Interviewer: The target is an aminopeptidase from Halobacteria, or possibly one domain of it: MSDDGTAPEGIDTDGLALTYEEHERLKSLLHGNRFRTIAYAERRYLVLGAGGDGDVADRRMRVYDRLESRPDATAFRLEDFELTPDELALWASLYEHLCDRATHVVLVVEDYEGGYVWEMGYLFHENVRGKVWVLKRTYDDEKTERTRYDNGMAASHLRLLENADRTHRWRDGDDLERALERVP

The starting nanobody, numbered sequentially along its chain, is: QVQLVESGGGLVQAGGSLRLSCAASGFTGKILAMHWYRQAPGKEREWVAAILFSGGSQHYADSVKGRFTISRDNAKNTVYLQMNSLKPEDTAVYYCNVNYKDSRGRMKEYWGQGTQVTVSA

Backbone model:
């Protein structure tokens, strides 16, 4: 008797199910030392935002480093688990587990574009939404601000996550660190 | 360059005590946590205890709670496992494991070579 079921609802994987190999790898990751180390920290910061190289990624890395340096804390990113980009279902499943384990989800936003938009779907889940903190960039030029933030579906979704008490605006790197200080 | 050196294993009678040490060196990143695992002959490696470097919190498998204590010496970058009230079923090779962040912020792990603990009836 083979499995003919579908993936559980509530996972933003477009209904993708894990292969046997992906399921076994997920079990290995969840039972591994990295996940265990995260699970035991008192404050567990999942950091979201643009990856890769460049100034945007460097600013996200600074947020990551500062959160990691806090007492009884660890910061982590989905990239820390070294999945390949074509392992979408495994990425989505691990992401949900990381969101569930996090005490804070810290989203570093400089625009409503970029690859992290698919990650936002799970943040609306009721057990995650209340622990989302947004560090949102402000641009002095109104046209730039519109261009960065007024672009369709992503704008609608991100605005729903931006709670006034847990959204902090910043203009540059020094200001970003001050905004970060307001994340407990 | 990265090294974990376990020591303190040996032969002890049931009810006795041993103290294992794990000295870490050569890490260019930040150590997040150190773990002890053990592997008995013919069995899978099992987790025993962990200590987080950020706040020193300690965690134990149910099978060793109340008998084993993990601790840390920050000055020597060394972690200890004090094992009291040892039982024959505690016989295993004990491994130290470290989780650390490399210079790019990626979480990594590294294993020591292990130290033998033998508990005779």

Designer: Every structure and binding outcome here is computed rather than measured.

Interviewer: Would swapping the binder's glycine 105 to aspartate, in CDR3, weaken predicted binding?

Designer: Yes, it would. Gly105 hydrogen-bonds through its backbone to the target's Tyr64, whereas the aspartate candidate cannot be placed reliably, leaving the cause unclear. The starting design remains our baseline.

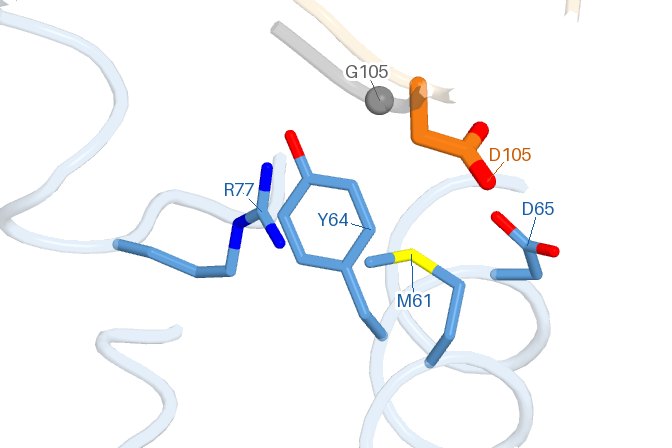
Glycine 105 to aspartate near the target's Tyr64 and Asp65, with the old residue gray, the new one orange and target residues blue. Dashes in these pictures mark polar contacts in a single prediction; some don't hold up in repeat predictions, and the text doesn't count them.

Interviewer: Is predicted binding preserved, improved or reduced by alanine 33 to leucine, in CDR1?

Designer: Greatly reduced, so alanine stays. It rests against the target's Thr37, and with leucine no dependable binding arrangement emerges. There may be little room for a larger side chain.

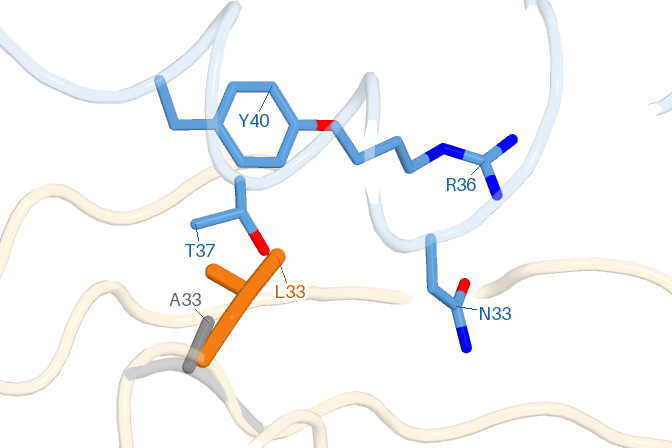
Alanine 33 to leucine near the target's Thr37 and Tyr40.

Interviewer: What is the computed verdict on asparagine 99 to aspartate, in CDR3?

Designer: Detrimental, and we drop it. Asn99 lies against the target's Asn33 and hydrogen-bonds to Thr37, while the candidate's placement is uncertain. Aspartate has a similar shape, so its charge or its lack of a side-chain hydrogen-bond donor may be responsible.

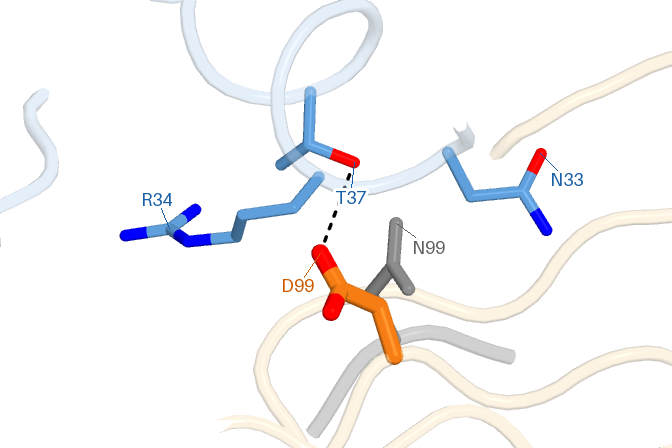
Asparagine 99 to aspartate near the target's Asn33 and Thr37.

Interviewer: Would lysine 30 to leucine, in CDR1, be expected to bind less well?

Designer: Yes, so lysine stays. It lies along the target's Glu68 and hydrogen-bonds to its backbone. The leucine candidate has no trustworthy modelled position, perhaps because a greasy side chain cannot supply that bond.

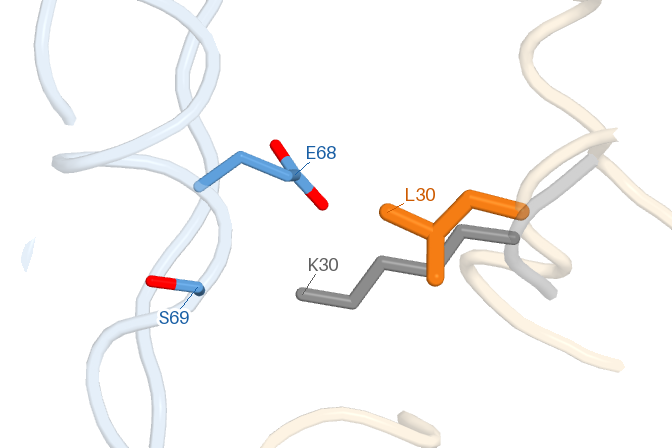
Lysine 30 to leucine near the target's Glu68 and Ser69.

Interviewer: How does predicted binding respond to methionine 107 to tryptophan, in CDR3?

Designer: It improves, making this the new baseline. Methionine contacts the target's Arg34, Ile38 and Asp80, with a backbone hydrogen bond to Arg34. Tryptophan keeps all that, reaches Thr37 and Thr74, and hydrogen-bonds to Asp80. Its broad ring probably fills the site more completely.

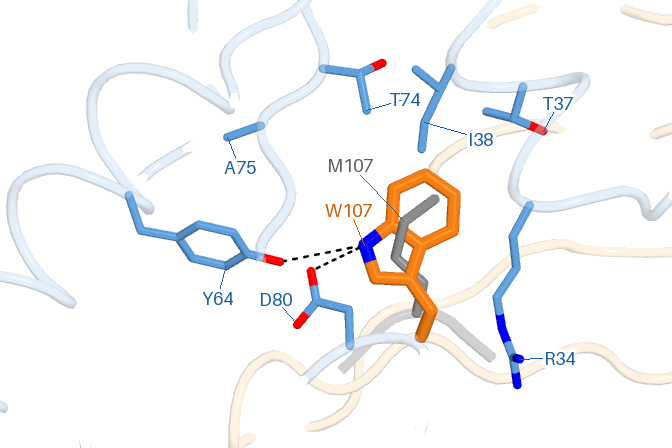
Methionine 107 to tryptophan among the target's Arg34, Thr37, Ile38, Thr74 and Asp80.

Interviewer: And the computed verdict on glutamate 109 to proline, in CDR3?

Designer: Severely detrimental, so it is discarded. Glu109 only grazes the target's Asn33 and Arg34 in this baseline, yet with proline the complex becomes uncertain. Such light contacts hardly explain the loss; proline's rigid backbone may distort the loop.

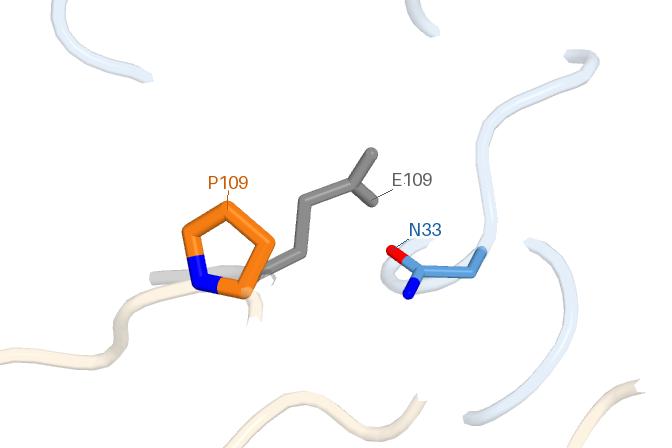
Glutamate 109 to proline near the target's Asn33.

Interviewer: Would histidine 35 to lysine, in CDR1, lower predicted binding?

Designer: Yes, and we keep histidine. Both hydrogen-bond to the target's Thr37, but lysine trades the ring's packing against Asn33 and Arg36 for a bond to Asn33's backbone. Despite some gains elsewhere, the binder's Ala33 and Asn99 lose packing and its Lys30 loses a salt bridge to the target's Glu68. The compact ring seems to fit better.

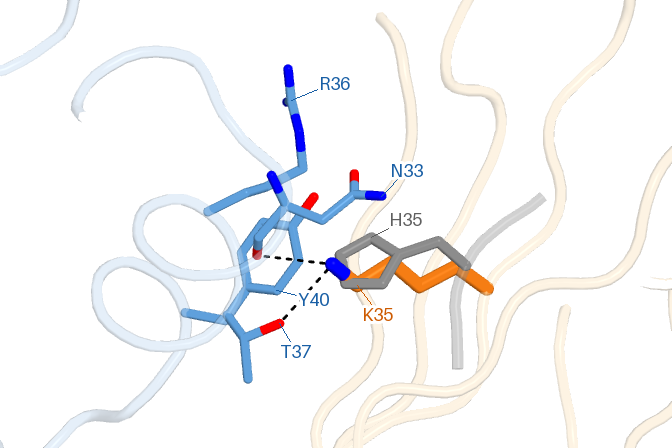
Histidine 35 to lysine near the target's Asn33, Arg36 and Thr37.

Interviewer: Is predicted binding preserved, improved or reduced by glycine 55 to serine, in CDR2?

Designer: Improved, and the baseline takes it. Glycine scarcely reaches the target's Asp72, while serine settles against it. However, the binder's Ser54 loses its bond to Asp72's backbone, and its Lys108 loses a salt bridge to the target's Glu82, so contacts only partly explain the gain.

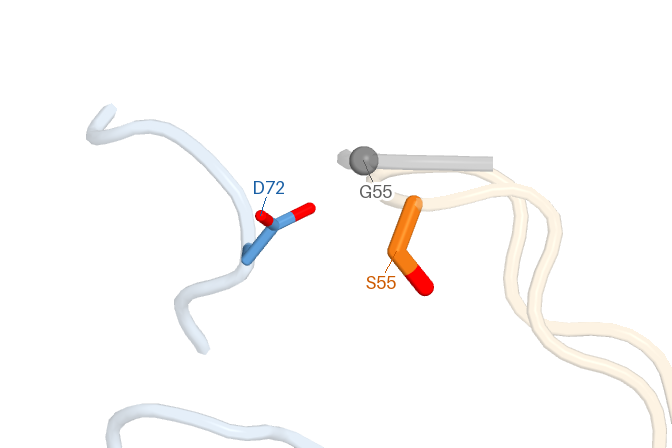
Glycine 55 to serine beside the target's Asp72.

Interviewer: What is the computed verdict on serine 54 to proline, also in CDR2?

Designer: Detrimental, so it is not kept. Serine now just brushes the target's Asp72 and Ala73. Proline makes no lasting contact, and the binder's Trp107 loses touch with the target's Thr74. Proline cannot donate hydrogen bonds, which may matter here.

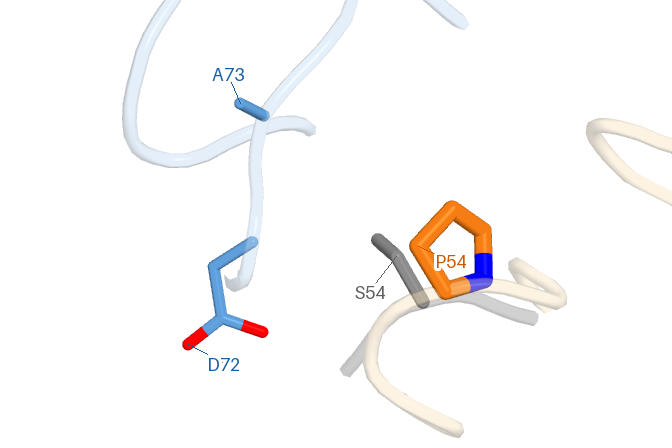
Serine 54 to proline near the target's Asp72 and Ala73.

Interviewer: Would histidine 59 to isoleucine, in CDR2, be expected to bind less well?

Designer: Yes, far less well, so histidine remains. It sits against the target's Tyr40, and the isoleucine candidate finds no convincing placement. A flat ring may suit that aromatic neighbor better than a branched chain.

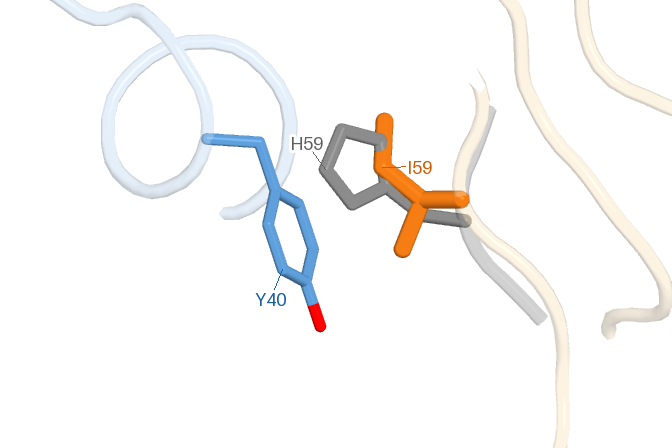
Histidine 59 to isoleucine beside the target's Tyr40.

Interviewer: What happens to predicted binding with serine 54 to glycine?

Designer: It is reduced, and the baseline stands. Serine's faint contact with the target's Asp72 and Ala73 shrinks to Asp72 alone. That small difference explains little, though glycine may also loosen the loop.

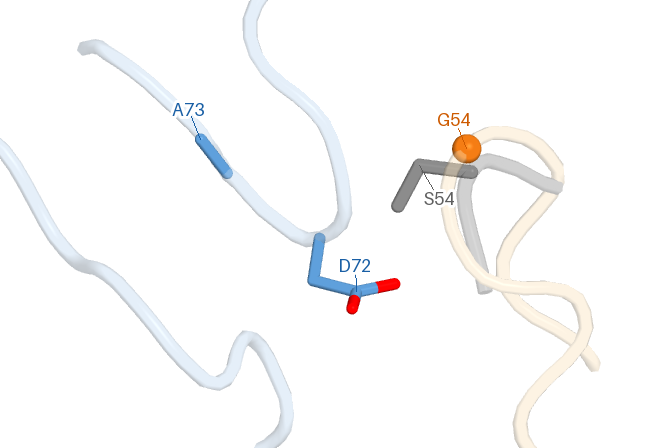
Serine 54 to glycine near the target's Asp72 and Ala73.

Interviewer: And the computed verdict on serine 54 to lysine?

Designer: Beneficial, and it joins the baseline. Where serine hardly made contact, lysine hydrogen-bonds to the target's backbone at Glu68, Arg70 and Ala73 and forms a salt bridge with Glu68. The binder's Lys30 gives up its bonds to that glutamate, and Trp107 loses contact with the target's Thr74. Lysine's reach and charged donor, which serine, proline and glycine lack, apparently outweigh those losses.

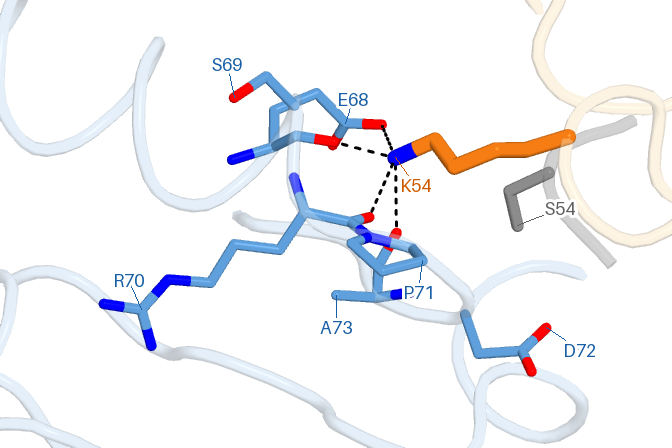
Serine 54 to lysine among the target's Glu68, Arg70 and Ala73.

Interviewer: On this baseline, would glycine 105 to aspartate weaken predicted binding?

Designer: No, it comes out about the same, and glycine stays. Aspartate replaces the backbone bond to the target's Tyr64 with packing against Met61 and Tyr64, while the binder's Trp107 gains a backbone bond to the target's Arg34. Repulsion from the target's nearby Asp65 may offset that. This swap hurt the starting design, so its effect evidently depends on the rest of the binder.

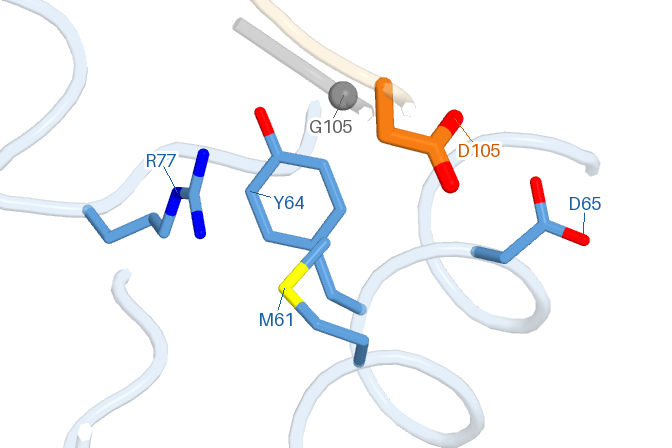
Glycine 105 to aspartate near the target's Met61, Tyr64 and Asp65.

Interviewer: Is predicted binding preserved, improved or reduced by glycine 105 to histidine?

Designer: Preserved, leaving the baseline unchanged. Glycine's backbone bond gives way to packing against the target's Met61, Tyr64 and Asp65, and a hydrogen bond to Asp65. The binder's Trp107 also gains contacts with the target's Arg34 and Thr74. Histidine avoids the like-charge pairing yet fares much as aspartate does, so extra contacts here seem to buy little.

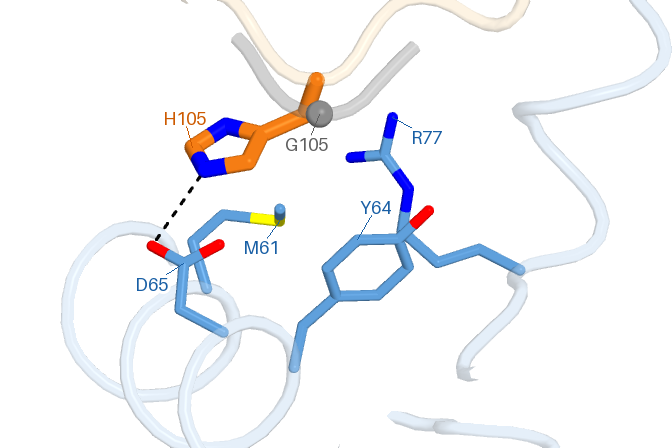
Glycine 105 to histidine near the target's Met61, Tyr64 and Asp65.

Interviewer: What is the computed verdict on glutamate 109 to aspartate?

Designer: Beneficial, and it is carried forward. Glutamate hydrogen-bonds to the target's Asn33 in this baseline. Aspartate keeps that bond, nestles against Asn33 and forms a salt bridge with Arg34, so the shorter chain probably positions the charge better. Bonds around Asn33 also rearrange: the binder's His35 and Tyr37 now engage its backbone, and Asn99 takes over from Asn97.

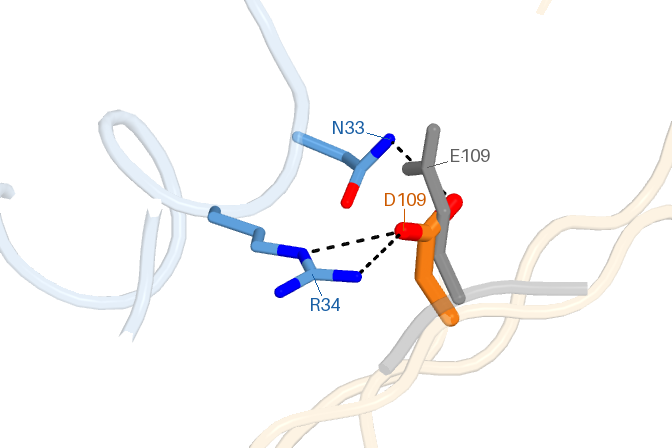
Glutamate 109 to aspartate beside the target's Asn33 and Arg34.

Interviewer: Would returning tryptophan 107 to methionine lower predicted binding?

Designer: Yes, so tryptophan stays. Methionine retains the target's Arg34, Ile38 and Asp80 but no longer reaches Thr37 or Thr74, and the bonds around Asn33 shift again. Tryptophan wins even without its earlier hydrogen bond to Asp80, suggesting that its broader packing matters.

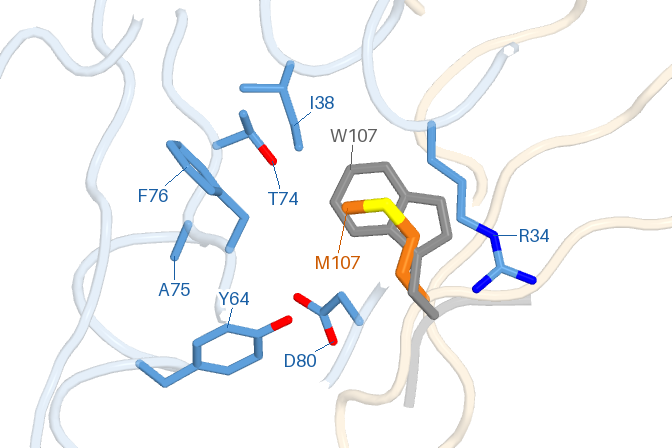
Tryptophan 107 to methionine among the target's Arg34, Ile38, Thr74 and Asp80.

Interviewer: Which design comes out best overall?

Designer: The one carrying Lys54, Ser55, Trp107 and Asp109. It has a confidently modelled interface and is predicted to bind far better than the start: QVQLVESGGGLVQAGGSLRLSCAASGFTGKILAMHWYRQAPGKEREWVAAILFKSGSQHYADSVKGRFTISRDNAKNTVYLQMNSLKPEDTAVYYCNVNYKDSRGRWKDYWGQGTQVTVSA

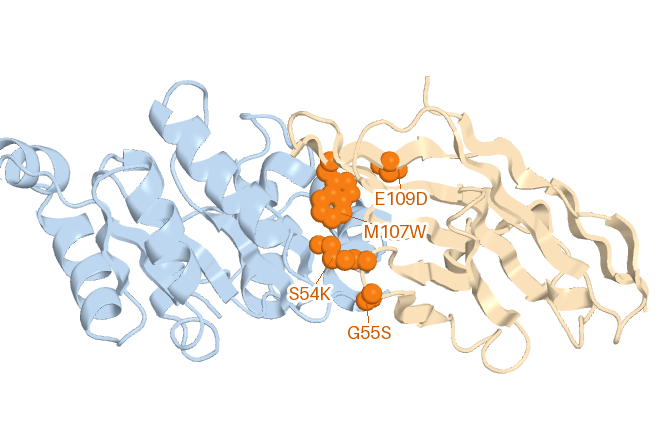
The final complex, with the target pale blue, the binder pale orange and side chains that differ from the start as orange spheres.

Interviewer: So what does this target want from a binder?

Designer: The predictions favor a close fit along the target's helical stretch from Asn33 to Ala41. That means a large aromatic at binder position 107, a short acid at 109 facing the target's Arg34, a small residue at 33, and histidine at 35 and asparagine at 99 around the target's Asn33. The binder's His59 meets the target's Tyr40, as do Trp47 and Leu52, which were never varied.

Near the target's Glu68 and the following loop, they favor a long, positive donor at binder position 54, with serine beside it. The binder's Lys101, also untested, engages the target's Glu68 and Tyr64. Position 105 tolerates aspartate or histidine in the later baseline, without benefit.

They disfavor proline at binder positions 54 and 109, glycine at 54, leucine at 30 or 33, lysine at 35, aspartate at 99 and isoleucine at 59. The largest predicted losses come from leucine at 33, isoleucine at 59 and proline at 109.